Edits to a nanobody directed at the transcriptional regulator AlpA

The target was AlpA, a DNA-binding transcriptional regulator from Micromonosporaceae, and the sequence used may represent one domain of the protein.

Target sequence: MAELPPPDELVGAQEIGKLLGTAKGRTKQLMASRTFPEPYVRLAGGGVWLKSEVMAWAAKHRRPRPGSDEDDQA

Starting design, a 119-residue nanobody: QVKLQESGGGLVQPGESLTLSCAVSVRLANAVWMGWYRQAPGKQREMVASILIDGRTGYLDSVKGRFTVSRDNTKNTVKLQMNSLKPEDTAIYYCNAYVLSGGSITEYWGQGTQVTVSS

Modelled complex:
């Protein structure tokens, strides 16, 4: 029997920005990458992804940098 | 603001059935995950049943085969059919939803409905 994703496994674009440590604009750029995972579902209000797939993508395609992020504060 | 309202609780005898309903104030097409939790006195709240937007369902082992969760997007309701009720099923039952809005997923809870199965 396949296990269902728990609710915290489901992430939208804003949660993806927090997971990647990036501001909204940079998050959109990264999500537009041709290697970024396909959403679990696409709704009228946006896509929903699996957190584990986003994190696996980040591990392959982003260099870890302690303390770095892209802050959207002016 | 999203509101969840449960109904259908009550007092029943062992072996009887109840159907709980959860009315949702937004379109269910944006509720990516919905579930029913229960909490008995002195115990932690536990997930009883879940249903994803794609229709897949999950159940607590002790209710498998007795409880069925379903969603009706046209009526904006989620239901929990509870068959073969046991005194151990006595609890407050809560509807829970994760709703996508503005690129963010937010959790909402209902107020709860009491289910009492006499011993």
């Amino acid at each position: 029997m396949a296990e269902l994703p728990p609710p915290d496994e489901l992430v939208g674009a804003q949660e993806i920005g927090k997971l990647l440590g990036t501001a909204k604009g940079r998050t959109k750029q990264l999500m537009a990458s041709r290697t970024f995972p396909e959403p679990y579902v696409r709704l009228a209000g946006g896509g929903v992804w699996l957190k584990s797939e986003v994190m696996a993508w980040a591990a392959k395609h982003r260099r870890p940098r302690p303390g770095s992020d892209e802050d959207d504060q002016a | 603001q999203v509101k969840l309202q449960e109904s259908g609780g009550g007092l029943v005898q062992p072996g009887e059935s109840l159907t709980l309903s959860c009315a949702v104030s937004v379109r269910l097409a944006n509720a990516v995950w919905m579930g029913w939790y229960r909490q008995a006195p002195g115990k932690q709240r536990e997930m009883v049943a879940s249903i994803l937007i794609d229709g897949r369902t999950g159940y607590l082992d002790s209710v498998k085969g007795r409880f069925t969760v379903s969603r009706d997007n046209t009526k904006n309701t989620v239901k929990l059919q509870m068959n073969s009720l046991k005194p151990e099923d006595t609890a407050i039952y809560y509807c829970n939803a994760y709703v996508l809005s503005g690129g963010s997923i937010t959790e909402y809870w209902g107020q709860g409905t009491q289910v009492t199965v006499s011993s």

The site on the target comprised the N-terminal stretch around L4, P7 and L10, the helical residues A13 to E15, and two strands with their connecting loop, from Y40 to V48. Numbering is sequential along each chain and follows no antibody scheme. All structures described here, like every gain, loss or lack of change in binding, were computed and not measured. Each variant was made from, and compared with, the best design so far, termed the incumbent.

Evaluation of L52H/G58D/L100Y suggested poorer binding than for the starting design. In the binder's CDR2, H52 kept the leucine's packing against target L4 and P5 and added a hydrogen bond to target Y40, while position 58 still only grazed L4. In CDR3, Y100 retained contact with target L43, G45 and G46, reached V48 and hydrogen-bonded to the G45 backbone. These added contacts did not explain the decline.

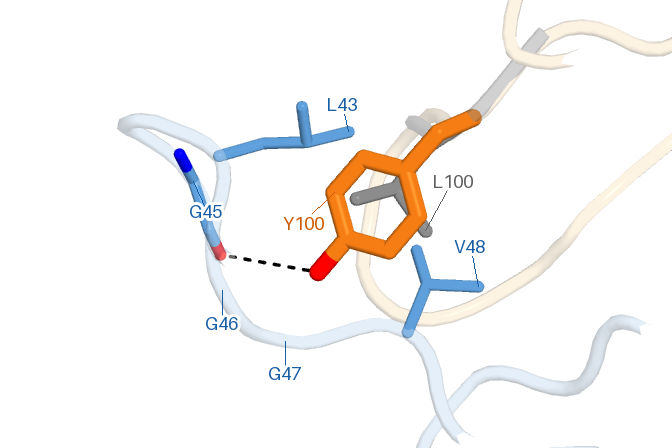
L100Y beside target L43 and G45 to V48, with the old side chain in gray, the new one in orange and target residues in blue. Each close-up shows one of several predicted models, with close polar atoms joined by dashes; only those that persist from model to model count as bonds in the text.

For T57M/Y98D/S104N the prediction was, in short, much worse, and no reliable pose emerged. Binder T57 had been marginal to the interface, but Y98 had rested on target P7, and S104 had packed against target Q14 and hydrogen-bonded to E15. Replacing an aromatic ring with a small acid beside a proline was one plausible cause, though not an isolated one.

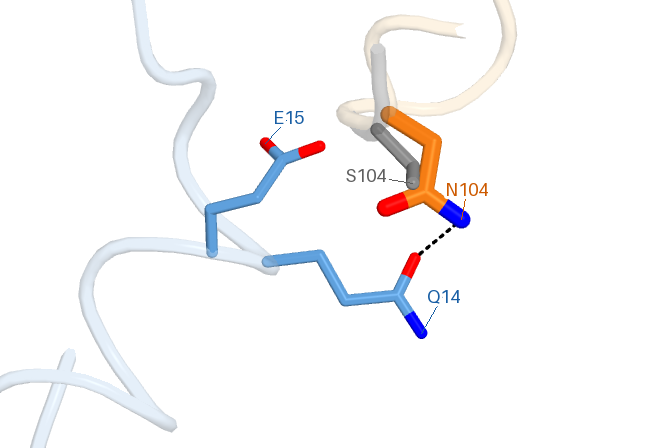
S104N with target Q14 and E15.

For R56Y, predicted binding was lower. The binder's tyrosine packed against target L4, as the arginine had, and new contacts formed elsewhere with target G45 and Y40. The contacts therefore offered no clear reason, although arginine's positive charge and flexible reach may have suited this acidic end of the target.

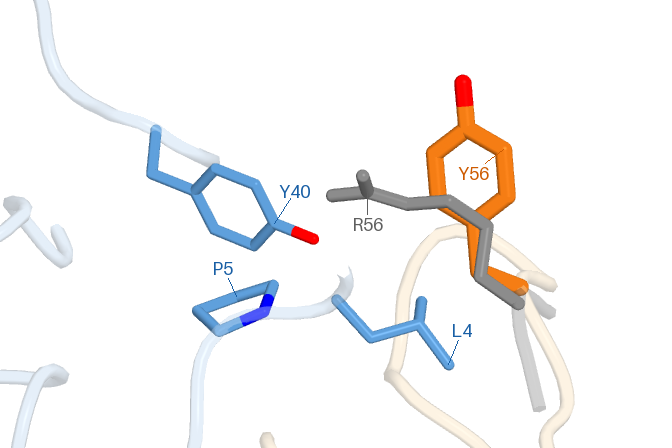
R56Y with target L4, P5 and Y40.

Bearing V32L/S50K/G102T, the binder was expected to bind much less strongly. In CDR1, L32 added target L43 to the valine's contact with L10, and binder K50 came to lie against target L4. However, binder T102 lost the glycine's backbone hydrogen bond to target Q14, and CDR2 gave up a hydrogen bond to target Y40 and some packing on L4 and P5. Together, the larger side chains may have unseated neighbouring loops.

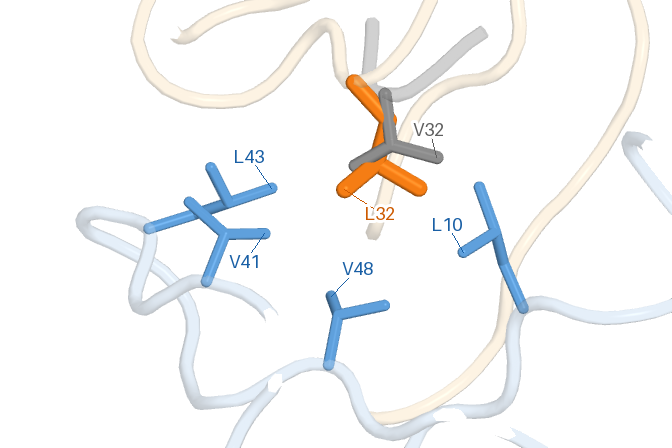
V32L with target L10, V41, L43 and V48.

Modelling of S104D suggested poorer binding. The aspartate still packed against target Q14, but where the binder's serine had hydrogen-bonded to target E15, two negative charges now lay close together. Repulsion in place of a hydrogen bond probably outweighed the contacts gained elsewhere with target L43 and Y40.

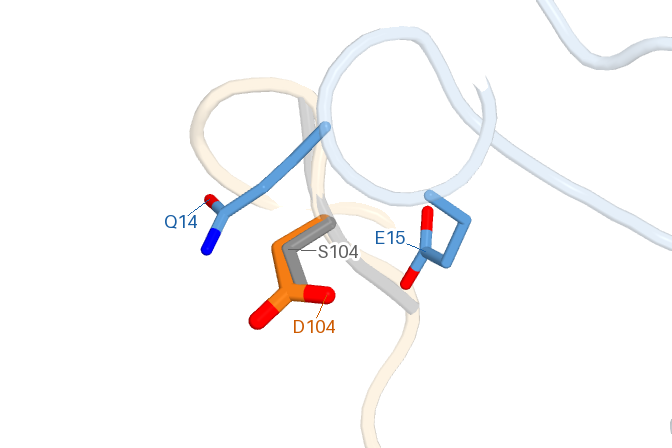
S104D with target Q14 and E15.

The computed verdict on N30D/I53L/R56S was much worse. Binder position 30 stayed at the fringe of target L43, and position 53 shifted its packing from target V41 to L43. The short serine at binder position 56 scarcely reached target L4, against which the arginine had packed. That loss may have contributed, but the edits could not be separated.

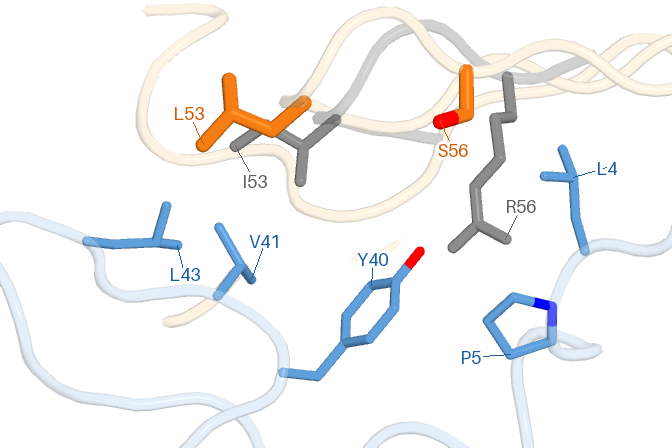
I53L and R56S with target L4, P5, Y40, V41 and L43.

For L100F, predicted binding was higher. The binder's phenylalanine kept the leucine's contacts with target L43, G45 and G46 and extended to V48, while binder I53 gained packing on target Y40. Glycines leave their backbone exposed, and a flat ring probably covered this loop and its hydrophobic flanks more fully. Tyrosine had reached the same residues, so the earlier decline may have come from its hydroxyl or from the accompanying edits. This variant became the incumbent.

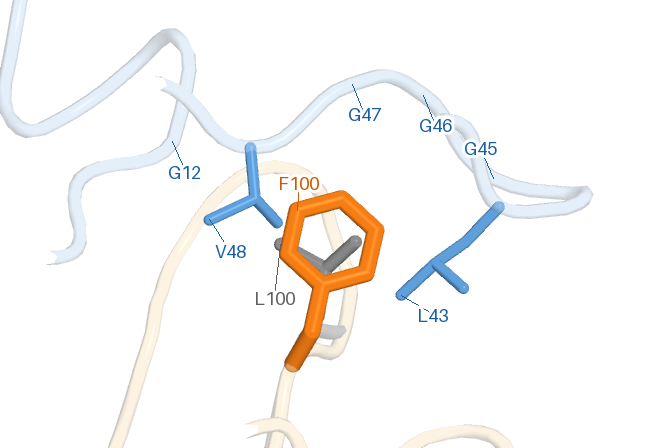
L100F with target G12, L43 and G45 to V48.

With V32L/W33F/I105V, the binder was predicted to bind less strongly. Binder L32 added target V48 to its contact with L10, and F33 lay on target P7 as the tryptophan had. Binder V105 kept its backbone hydrogen bond to target E15, but packed on V11 and E15 where the isoleucine had packed on L10, V11 and V48. The combination may have fitted this hydrophobic patch less well.

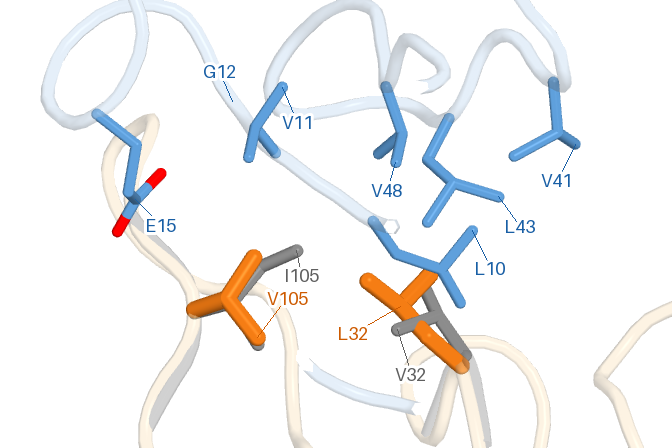
I105V and V32L with target L10, V11, G12, E15, V41, L43 and V48.

Evaluation of G103D suggested essentially unchanged binding. The binder's main chain hydrogen-bonded to that of target A13 and Q14 both before and after, and the aspartate added packing on A13. Since these bonds need no side chain, the position could apparently accept one at little cost or benefit. The edit was not retained at this step.

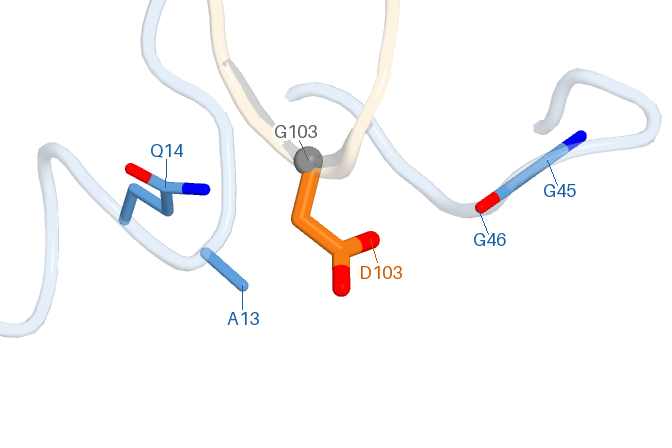
G103D with target A13, Q14, G45 and G46.

In a word, the prediction for Y98W/G102D/I105V was better. Binder W98 spread across target P7 and D8, whereas the tyrosine had covered only P7. Binder D102 preserved the backbone hydrogen bond to target Q14, and V105 this time kept all the isoleucine's contacts, with target L10, V11, V48 and E15. The broader ring was a plausible source of the gain, although it was not tested alone. All three edits joined L100F in the incumbent.

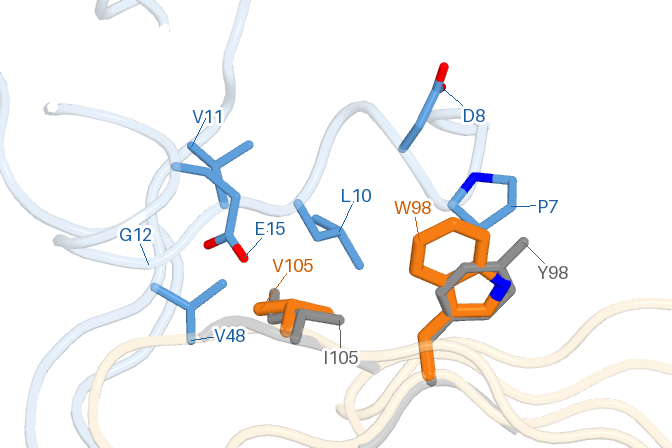
I105V and Y98W with target P7, D8, L10, V11, G12, E15 and V48.

For I53V/G58N/G103D, computed binding was higher. Binder V53 packed on target V41 and L43 instead of Y40 and V41, N58 lay against target L4, which the glycine had only brushed, and D103 again added packing on target A13. Binder R56 took over from D54 in hydrogen-bonding to target Y40, while binder L52 traded target P5 for Y40 and binder V32 traded target L10 for V48. As G103D alone had been neutral, the CDR2 edits seemed the likelier contributors. All three were carried forward.

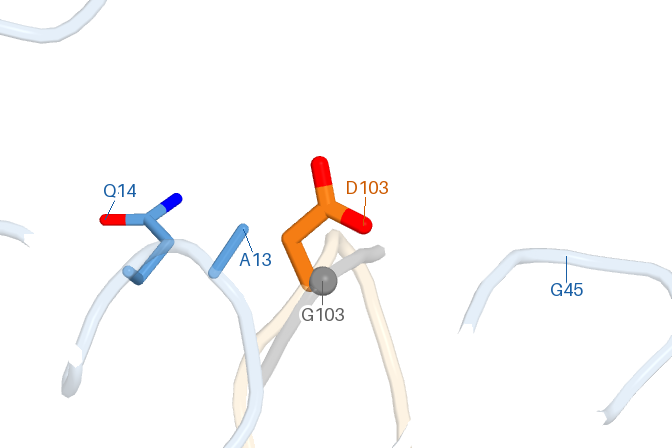
G103D with target A13, Q14 and G45.

Bearing A31V, the binder was expected to bind about as strongly as the incumbent. Neither alanine nor valine at this CDR1 position made a persistent contact with the target, so the added bulk presumably had nothing to act on. The incumbent was unchanged.

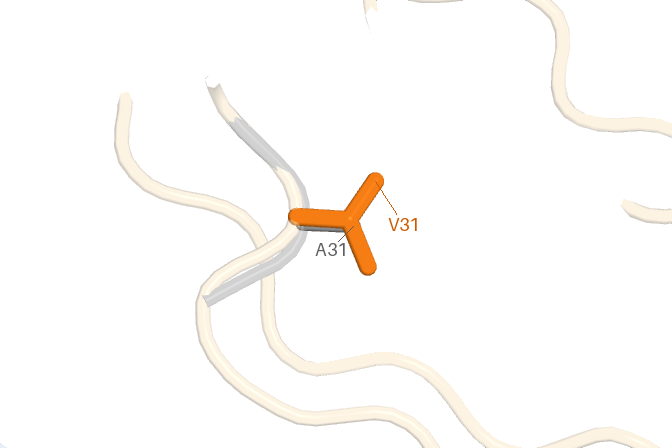
A31V, with no target residue near enough to be drawn.

Modelling of V32A/D103T/S104E suggested much poorer binding. Binder A32 touched target L43 in place of V48. In CDR3, T103 lost the main-chain bonds to target A13 and Q14, and E104 lost the serine's bond to target E15. Binder D102 also released target Q14, and F100 slipped off target G45 and G46. An acid facing E15 and a branched residue beside the backbone bonds could each have displaced the loop.

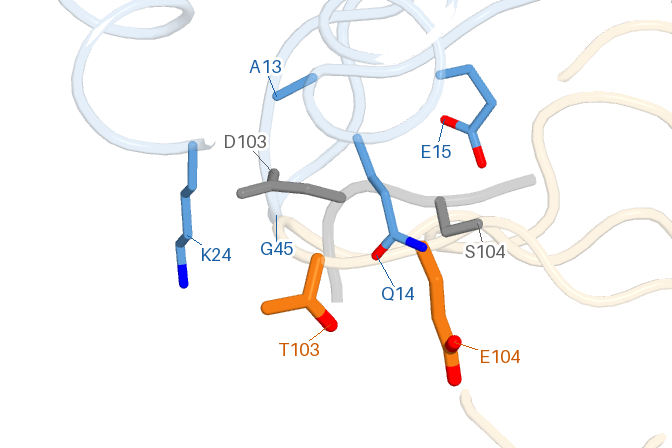
D103T and S104E with target A13, Q14, E15, K24 and G45.

The predicted outcome of R56N/F100E/D103E was much worse, and the binder adopted a different pose. Binder N56 lay at target L20 and G21, away from L4 and Y40, and E103 had no lasting contact. Binder E100 left the target's glycine loop to pack on A59 and form a salt bridge with R63. These new contacts more likely reflected loss of the original fit than a useful second site.

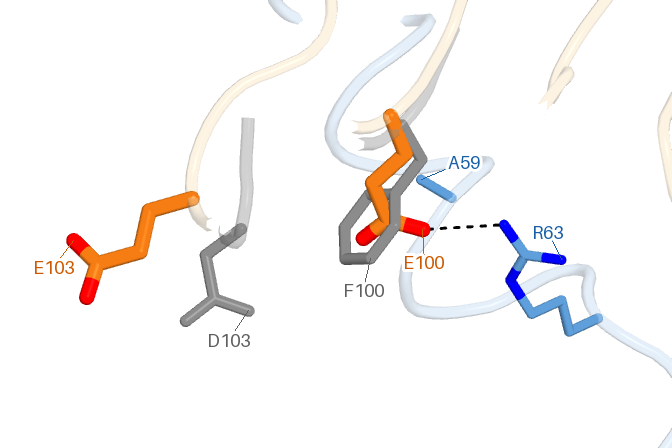
F100E and D103E with target A59 and R63, the incumbent being superimposed on the variant's pose.

For S104P, predicted binding was much lower. The proline only skimmed target Q14, E15 and K18, and the serine's hydrogen bond to E15 was gone. Binder D102 lost its bond to target Q14, and F100 lost target G45 and G46. Proline has neither a hydroxyl nor an amide hydrogen and restricts the backbone, so it probably distorted this stretch of CDR3 as well as removing a bond.

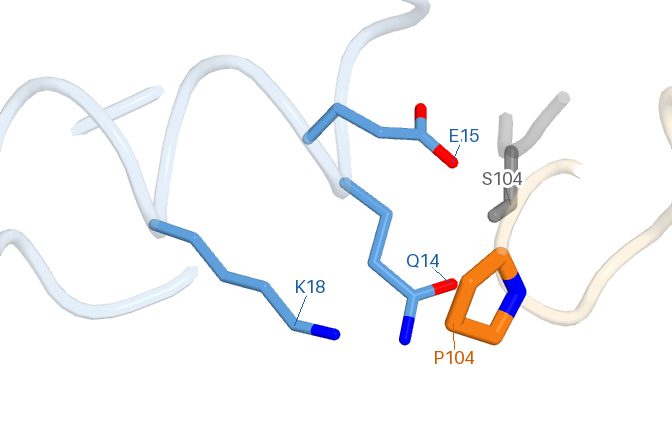
S104P with target Q14, E15 and K18.

Carrying F100R, the binder was predicted to bind less strongly. The arginine packed on target L43, G46 and V48 and hydrogen-bonded to the backbone of G45 and G47, but the ring's packing on G45 was lost, as was binder D102's bond to target Q14. The new bonds apparently did not repay the cost of putting a charged, flexible chain on a largely nonpolar surface.

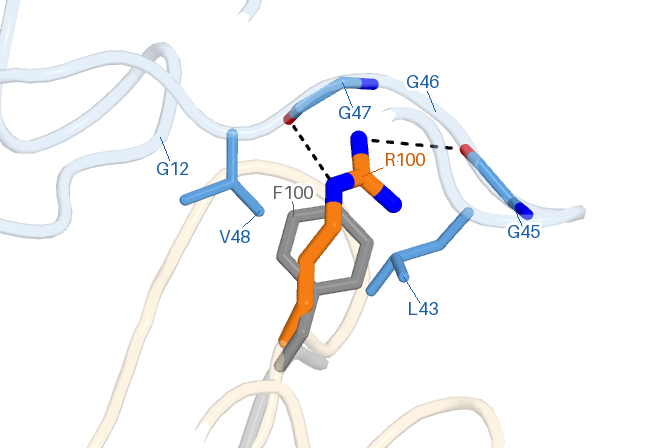
F100R with target G12, L43 and G45 to V48.

Evaluation of V32L/R56H/F100S suggested much poorer binding, with no dependable pose. The edits replaced the binder's valine on target V48, its arginine on target L4 and Y40, and its ring on the target's glycine loop. Single edits had already shown positions 56 and 100 to be sensitive, so changing both may have removed too much support.

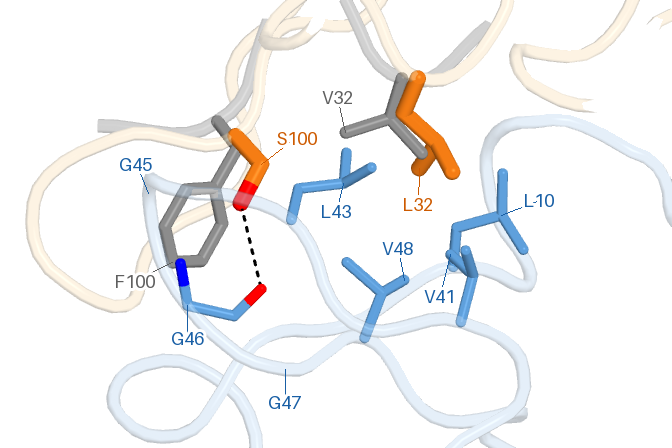
F100S and V32L with target L10, V41, L43 and G45 to V48.

In a word, the prediction for W33H/R56G/D103S was worse. Binder H33 kept target P7 but lost L10, and G56 gave up the arginine's packing on target L4 and Y40 and its hydrogen bond to Y40. Binder S103 retained the main-chain bonds without packing on target A13. Although binder D54 regained its bond to target Y40, the smaller side chains probably left too much surface uncovered.

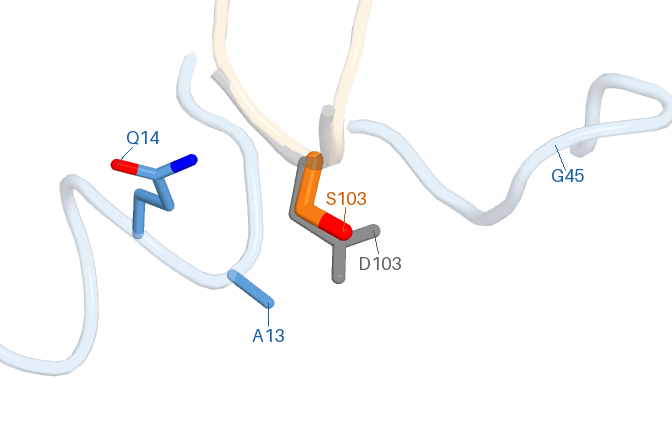
D103S with target A13, Q14 and G45.

The best design overall was I53V/G58N/Y98W/L100F/G102D/G103D/I105V, which was predicted to bind far better than the starting design, through a confidently modelled interface.

Final sequence: QVKLQESGGGLVQPGESLTLSCAVSVRLANAVWMGWYRQAPGKQREMVASILVDGRTNYLDSVKGRFTVSRDNTKNTVKLQMNSLKPEDTAIYYCNAWVFSDDSVTEYWGQGTQVTVSS

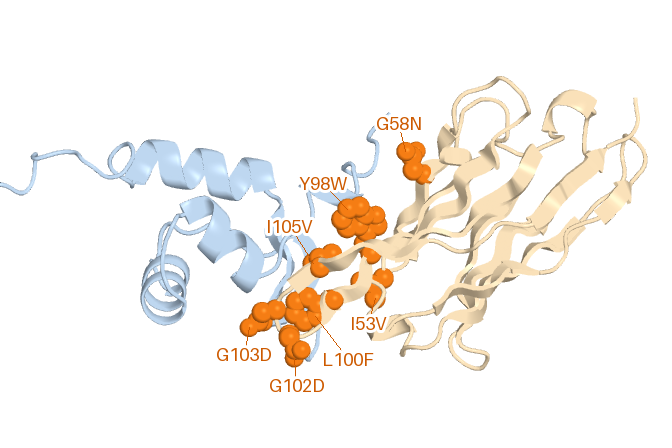
The whole final complex, with the target in pale blue, the binder in pale orange and the side chains that differ from the start as orange spheres.

Taken together, the predictions favored a binder whose CDR3 covered the target's nonpolar surface and hydrogen-bonded to the helix at A13 to E15. At binder position 100, phenylalanine was preferred to leucine or arginine against target L43, G45, G46 and V48. Position 104 called for serine, small and uncharged, facing target E15. Binder positions 102, 103 and 105 bonded through their backbones and accepted some side-chain change, with valine at 105 also packing on target L10, V11 and V48.

Around this core, the favored design placed binder W33 and W98 over target P7, V32 on target V48, and V53 on target V41 and L43. Binder R56, flanked by L52 and N58, covered target L4 and bonded to Y40, and every variant that replaced it fared worse. Support for W33, W98, V32, V53 and N58 came only from combined edits and was correspondingly less certain. The predictions argued against an acid or proline at binder position 104, against charge at 100, and, more tentatively, against leucine at 32 or smaller side chains at 33 and 56. They did not favor added hydrogen bonds for their own sake, since several variants gained such bonds and still declined.